The target is a rhodanese-like domain-containing protein from Erysipelotrichales, and the sequence shown may be one domain of it. The binder is a minibinder of 72 residues.

Target sequence: MFFKKRKRIDEYVDEVNDNIVLIDVRSQEEYREGHFKGSQNIPLETIRNINIDKSKILYVYCYRGSRSASAVRQLKAMGYNAINIGGIYKTNKKLIGGKS

Starting binder sequence: MLELLRRLVRAFGNGEIQSHAGFEIIADMIIDMLVKVIGAGDYKAEHQYSDLYEELEENYDRAAEREAAALQ

Computed backbone of the complex, before any changes:
């Protein structure tokens, strides 16, 4: 088998636990409008200022998956175990937010 | 660079590149460009490379689905 089925964003979100930190690298405004429950907002332009224990696994998302791909590249260079889980636009989960 | 990556993504999609390693190389090249154009604030290019990245992922997923179906 040359290919394997890729895990979808909702499956990644279901895996979140005490050892996994869910990170939204979208703007603060996008985050406020709707985001996954339990996620932390660290906009891409501030990713170098991240203050999370390196023992954690970082699940990183944005709207389409491109900003999170960029963020993961930077986080790996900083020594984090980071995974691009894709874009929130594909989620079937209920989001929290919209009260700003 | 966009035209080169567009050709590579299409070569993957039409079966001329048929490997997980080929996917990873092309994806890595697109991500390198995304880092550059996002840093430069080039929103048009960011959109174009993001579209290309999504196309590559869709091509990979279709190839994986076809392979899985062929084994059933």
């Amino acid at each position: 088998m040359f290919f394997k089925k890729r895990k979808r964003i909702d499956e990644y979100v279901d895996e979140v636990n005490d050892n996994i930190v869910l990170i939204d690298v979208r703007s603060q405004e996008e985050y406020r409008e709707g985001h996954f429950k339990g996620s932390q907002n660290i906009p891409l332009e501030t990713i170098r200022n991240i203050n999370i224990d390196k023992s954690k696994i970082l699940y990183v998302y944005c709207y389409r998956g491109s900003r999170s791909a960029s963020a993961v590249r930077q986080l790996k260079a900083m020594g984090y175990n980071a995974i691009n889980i894709g874009g929130i636009y594909k989620t079937n989960k209920k989001l929290i937010g919209g009260k700003s | 660079m966009l035209e080169l990556l567009r050709r590579l993504v299409r070569a993957f999609g039409n079966g001329e590149i048929q490997s997980h390693a080929g996917f990873e190389i092309i994806a890595d090249m697109i991500i390198d460009m995304l880092v550059k154009v996002i840093g430069a604030g080039d929103y048009k290019a960011e959109h174009q490379y993001s579209d290309l990245y999504e196309e590559l992922e869709e091509n990979y997923d279709r190839a994986a689905e076809r392979e899985a179906a062929a084994l059933q």

Everything said here about structure or binding is computed; none of it has been measured.

## Design 1: M33A

The first change, M33A in helix 2 of the binder, is expected to leave binding about where it was, so the starting design remains the current lead. M33 has no lasting contact with the target, and neither does A33. Trimming a side chain that does no work at the interface probably costs little there.

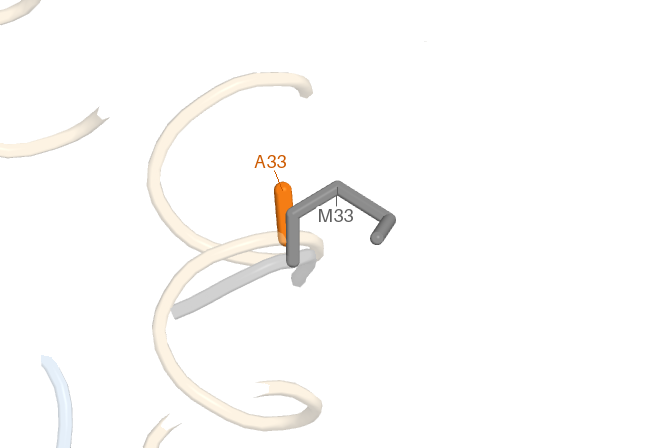
M33A in close-up, with the old side chain in gray and the new one in orange; no target residue is close enough to be drawn in blue. Each close-up shows one of several predicted models, with close polar atoms joined by dashes; a bond that most other predictions lack is treated as absent in the text.

## Design 2: L34G and E54Q

Two changes come together here, L34G in helix 2 and E54Q in helix 3, and the pair is predicted to weaken binding. The current lead stays. Before the change, the binder's L34 packs against the target's S66, while E54 forms a salt bridge with R64 and an H-bond to Y89. The model gives no dependable placement for the new side chains, so their contacts can't be read. Glycine has no side chain to pack and glutamine has no charge to offer R64, which may explain the loss, but the two effects can't be separated.

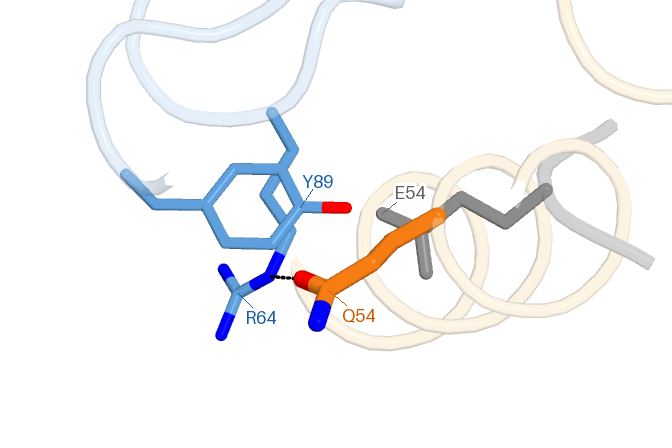
E54Q in close-up, with the target's R64 and Y89.

## Design 3: H20E

H20E, near the start of helix 2, is predicted to strengthen binding, and it becomes the current lead. The direct contacts hardly account for this: both H20 and E20 only graze the target's F2 and F3. Elsewhere, the binder's Y53 gains an H-bond to N84 and A64 now packs against K4, while D61 loses its salt bridge with R8. One plausible reason is charge, since the target's first residues are rich in lysine and arginine and glutamate is negative.

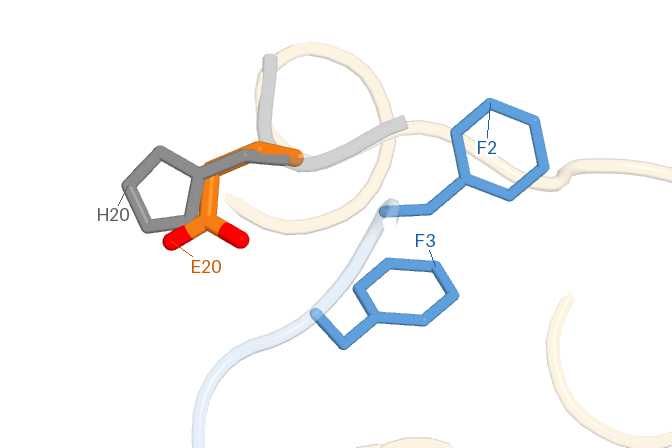
H20E in close-up, with the target's F2 and F3.

## Design 4: H47R

With H47R in helix 3, predicted binding barely moves, and the current lead is kept. H47 makes only slight contact with the target's R64, and R47 makes none that lasts. The binder's E54 now packs against R64 but loses its H-bond to Y89. Arginine facing arginine offers no charge attraction, though little was at stake at this position to begin with.

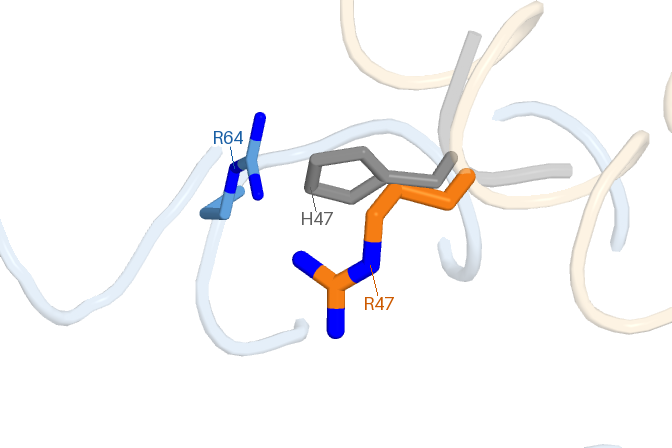
H47R in close-up, with the target's R64.

## Design 5: H47D

The same position now takes the opposite charge. H47D is also expected to make no real difference, and it isn't carried forward. This time there is a clear new contact, a salt bridge between D47 and the target's R64. Against that, the binder's I38 no longer packs on L44, and Y53 loses both its packing on A69 and its H-bond to N84. The new attraction may simply be offset by these losses.

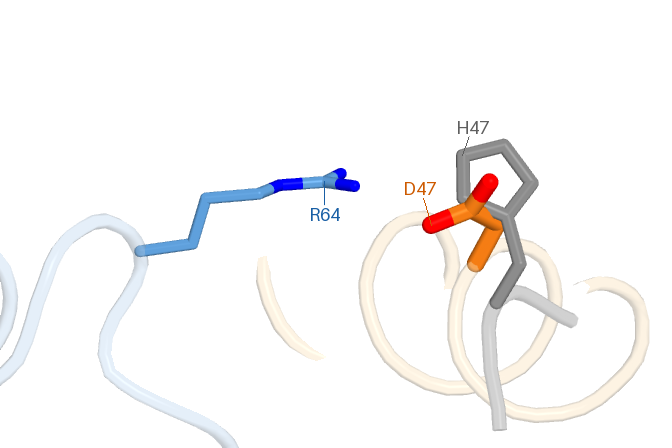
H47D in close-up, with the target's R64.

## Design 6: Q18Y and E65Q

Q18Y, in a loop, and E65Q, in helix 3, are tried together, and the design is predicted to bind about as well as the current lead, which stands. Y18 packs against the target's F2 and F3, where Q18 only brushed them; an aromatic ring suits such neighbors. Meanwhile Q65 gives up a faint contact with K5, and the binder's E67 stops packing on F3. Gain and loss may cancel, but the pair doesn't show what either change does alone.

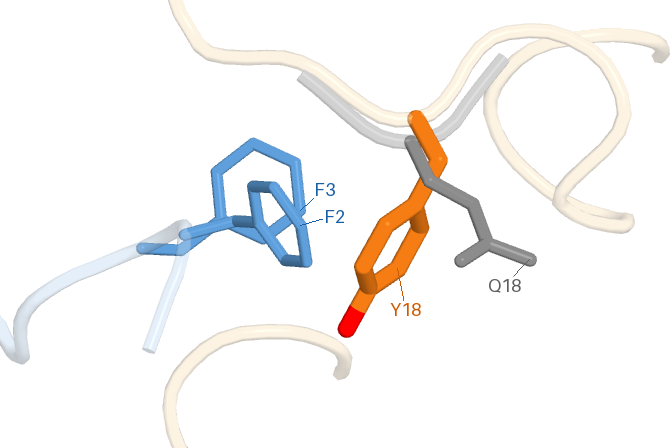
Q18Y in close-up, with the target's F2 and F3.

## Design 7: E58D

E58D in helix 3 is expected to have no clear effect, so the lead doesn't change. E58 lightly touches the target's Y89, whereas the shorter D58 forms a salt bridge with K90. Both side chains carry the same negative charge, which may be why the swap matters so little, even with a new contact in the model.

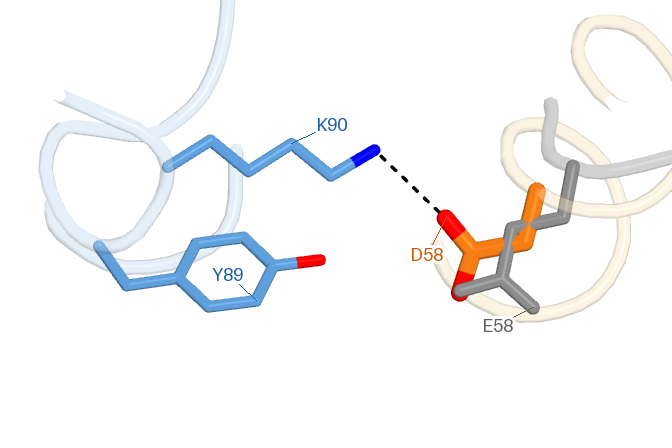
E58D in close-up, with the target's Y89 and K90.

## Design 8: A27E

A27E, in helix 2, is predicted to bind better than the current lead and takes its place. The contacts don't explain it. Neither A27 nor E27 holds on to any target residue, and no other contact is seen to shift. A general pull between the added negative charge and this arginine-rich and lysine-rich target is possible, but that is only a guess.

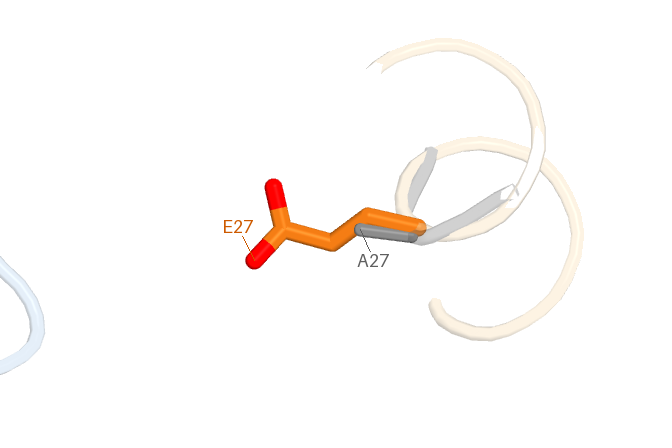
A27E in close-up; no target residue is close enough to be drawn.

## Design 9: F12L and V35A

F12L in helix 1 and V35A in helix 2 together are predicted to weaken binding severely, and neither is kept. F12 packs against the target's F3, but L12 has no steady contact there, although the binder's F23 moves onto F3. V35 packs against S70 and R73, while A35 only skims S70. Both changes shrink a hydrophobic side chain at the interface, a likely source of the loss, though this design can't say which matters more.

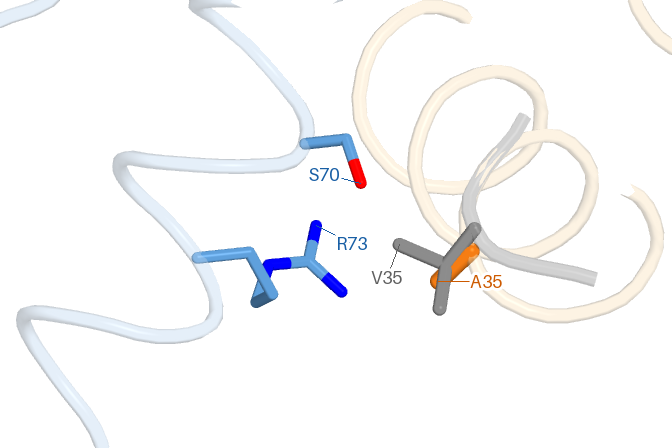
V35A in close-up, with the target's S70 and R73.

## Design 10: E67N

Late in helix 3, E67N leaves predicted binding roughly level, and the lead remains as it was. E67 packs on the target's M1, F2 and F3 and H-bonds to the backbone of F2 and F3. N67 keeps only the packing on F2 and the H-bond to the backbone of F3. Asparagine is smaller but still polar, so it can probably do enough of the same job.

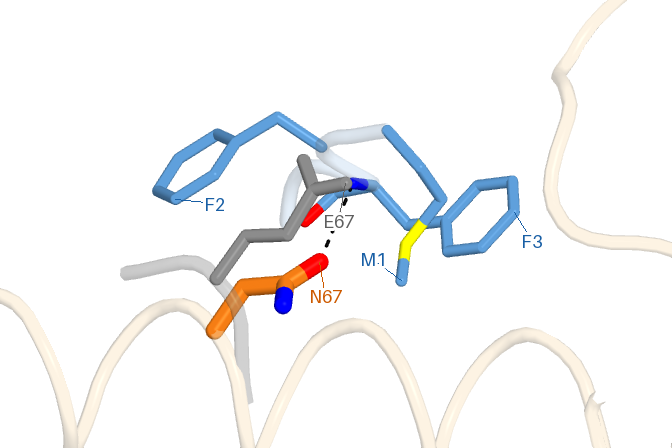
E67N in close-up, with the target's M1, F2 and F3.

## Design 11: Y53L

Y53L, in helix 3, is expected neither to help nor to hurt appreciably, and the current lead holds. That is surprising from the contacts alone: Y53 packs on the target's G65, S66 and A69 and H-bonds to N84, while L53 keeps nothing steady. The binder's E57 also trades its salt bridge with R6 for packing on it. The contacts at Y53 may be worth less than their number suggests.

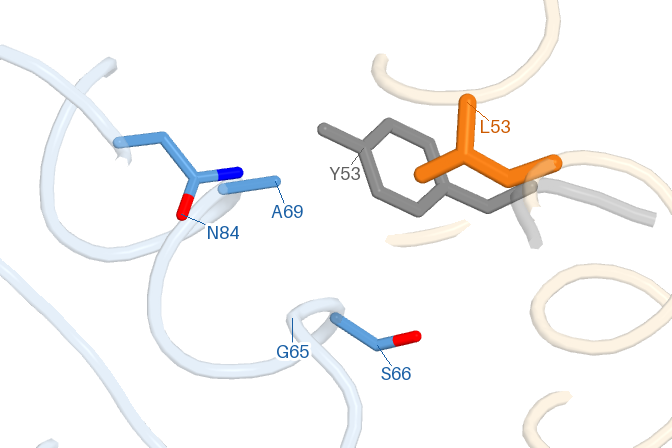
Y53L in close-up, with the target's G65, S66, A69 and N84.

## Design 12: E67F

Position 67 is tried again, now with an aromatic side chain. E67F is predicted to bind much like the current lead, which isn't replaced. F67 packs on the target's F2 but gives up the H-bonds to the backbone of F2 and F3, along with the packing on M1 and F3. Hydrophobic contact with F2 may make up for the lost polar ones.

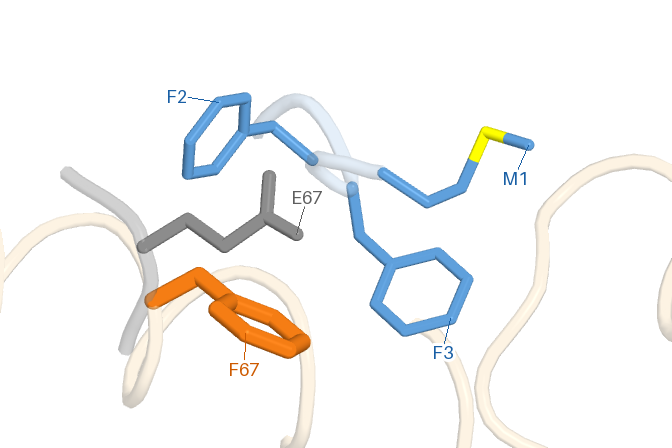
E67F in close-up, with the target's M1, F2 and F3.

## Design 13: Y60W

Y60W in helix 3 is predicted to bind far worse, and the lead stays put. Yet W60 keeps every contact Y60 had: packing on the target's F3 and R6, and the H-bond to the backbone of K4. The binder's I38 does lose L44, and Y53 loses G65 and A69, but Y53L gave up more at position 53 at little predicted cost. Tryptophan's larger ring system may fit poorly here, although the contacts don't prove it.

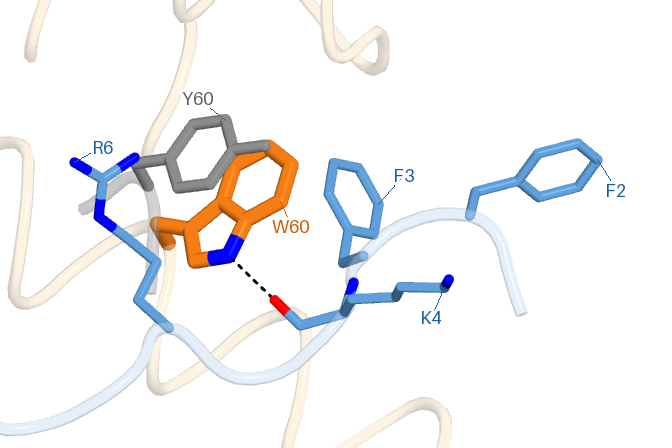
Y60W in close-up, with the target's F2, F3, K4 and R6.

## Design 14: E65D

For E65D, in helix 3, the prediction is essentially no change, and the lead is retained. E65 forms a salt bridge with the target's R8, and so does D65. The charge is the same and the partner is the same, which fits the flat result.

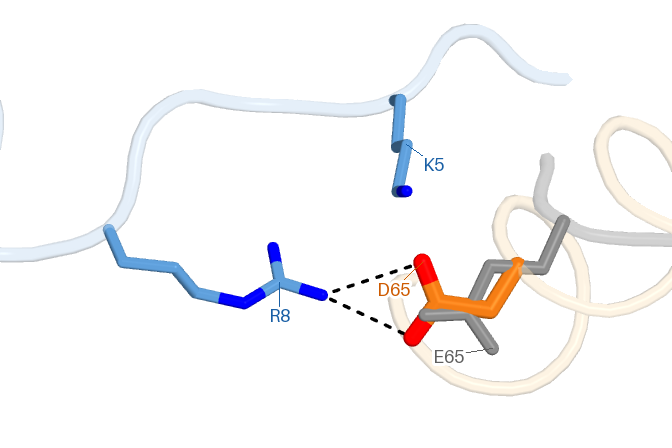
E65D in close-up, with the target's K5 and R8.

## Design 15: V35E

V35E puts a charged side chain in the middle of helix 2, and it is expected to hurt binding badly. The change is dropped. On paper E35 looks well placed, with an H-bond to the target's S70 and a salt bridge with R73, where V35 only packs on those two residues. The likeliest reading is that this spot needs a hydrophobic side chain, and that new polar contacts don't repay its loss.

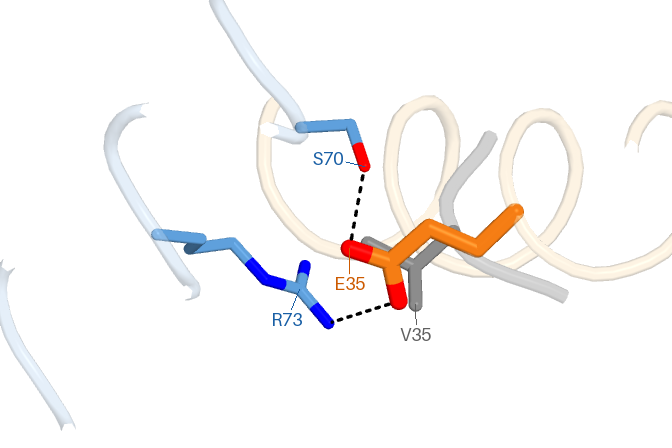
V35E in close-up, with the target's S70 and R73.

## Design 16: Y43K and S50D

Y43K and S50D, both in helix 3, give a design predicted to bind worse, so the lead is unchanged. Position 43 has no steady target contact before or after. S50 H-bonds to the target's S66; D50 keeps that bond, packs on S66 and adds a salt bridge with R64. The contacts therefore don't explain the drop. The new lysine adds positive charge facing a basic target, which may count against it, but neither change is tested alone.

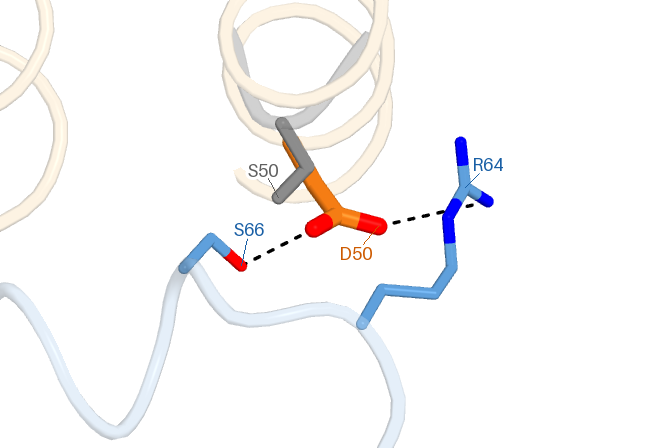
S50D in close-up, with the target's R64 and S66.

## Design 17: H47D and E57L

H47D returns, paired with E57L, also in helix 3. Together they are predicted to strengthen binding, and both are carried into the new lead. D47 again forms a salt bridge with the target's R64. L57 packs on R6, where E57 had a salt bridge and a backbone H-bond. Leucine can lie against the hydrocarbon part of an arginine side chain, which may help. H47D alone did little in an earlier lead, so E57L may matter more, but it is never tried by itself.

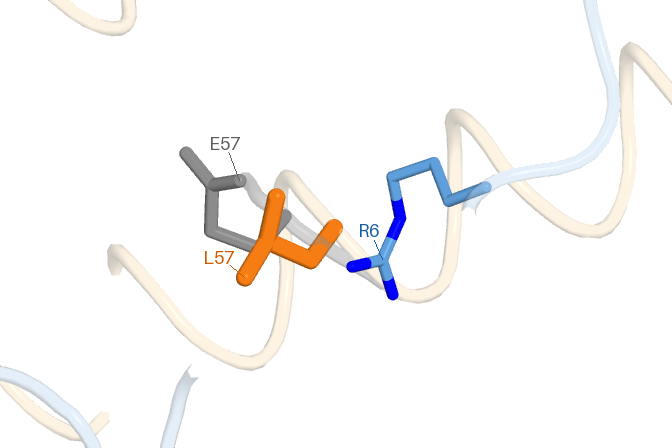
E57L in close-up, with the target's R6.

## Design 18: D32Y and A64R

D32Y in helix 2 and A64R in helix 3 are together predicted to weaken binding greatly, and the lead survives. D32 has a salt bridge with the target's R73, which Y32 merely touches. A64 packs on F3 and K4; R64 in the binder packs on these and on K5 as well. One change removes a negative charge and the other adds a positive one, both probably unwelcome beside so many basic residues. Their shares can't be told apart.

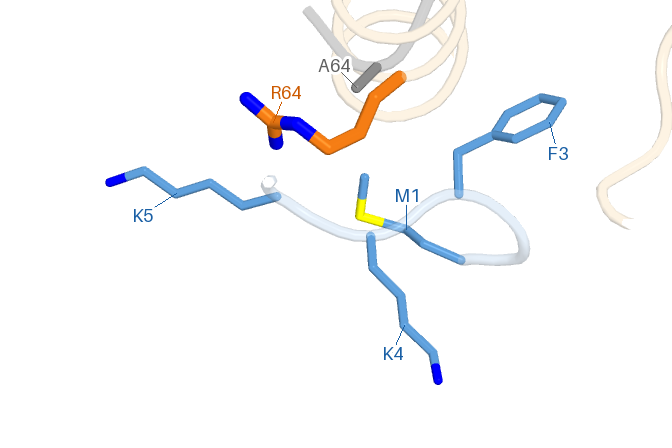
A64R in close-up, with the target's M1, F3, K4 and K5.

## Design 19: E58D

E58D is repeated on the newer lead and again is expected to change almost nothing, so it isn't adopted. This time neither E58 nor D58 has a steady target contact. Same charge, similar shape and no partner give little reason for a difference.

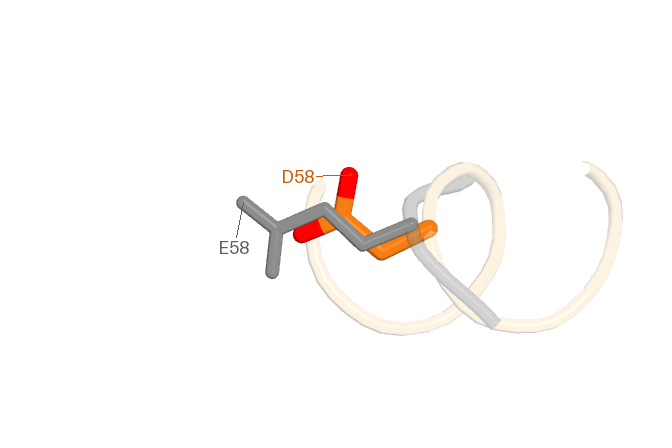
E58D in close-up on the newer lead; no target residue is close enough to be drawn.

## The best design

The best design overall is the one carrying H20E, A27E, H47D and E57L. It is predicted to bind far better than the starting design.

Final binder sequence: MLELLRRLVRAFGNGEIQSEAGFEIIEDMIIDMLVKVIGAGDYKAEDQYSDLYEELLENYDRAAEREAAALQ

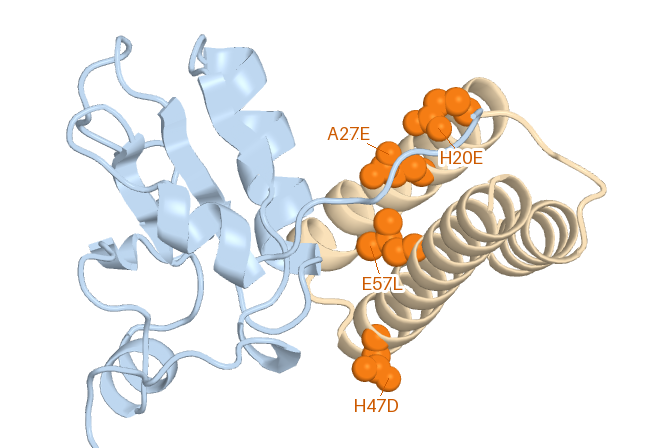
The whole final complex, with the target in pale blue, the binder in pale orange, and the side chains that differ from the start as orange spheres.

## What this target wants from a binder

The predictions favor a binder that answers a basic surface with negative charge and keeps a few hydrophobic anchors. In helix 2, D28 and D32 form salt bridges with the target's R73; in helix 3, D47, D51 and E54 do so with R64, and D61 with R6 and R8. Acidic side chains suit these places, though the evidence from D32 and E54 comes only from paired changes. Glutamate at 20 and 27 is also favored, for reasons the contacts leave open.

Position 35 should stay hydrophobic and valine-sized: glutamate alone is predicted to be very costly, and alanine fares badly alongside F12L. Position 60 should stay tyrosine rather than tryptophan. Leucine at 57, packed on R6, is favored together with D47.

Positions 33, 53, 58 and 67 tolerate the changes tried, as does 65 when glutamate becomes aspartate. What to avoid is a charge at 35, a bulkier ring at 60 and, more tentatively, added positive charge near the target's lysines and arginines. A new salt bridge in a model is no promise of better predicted binding.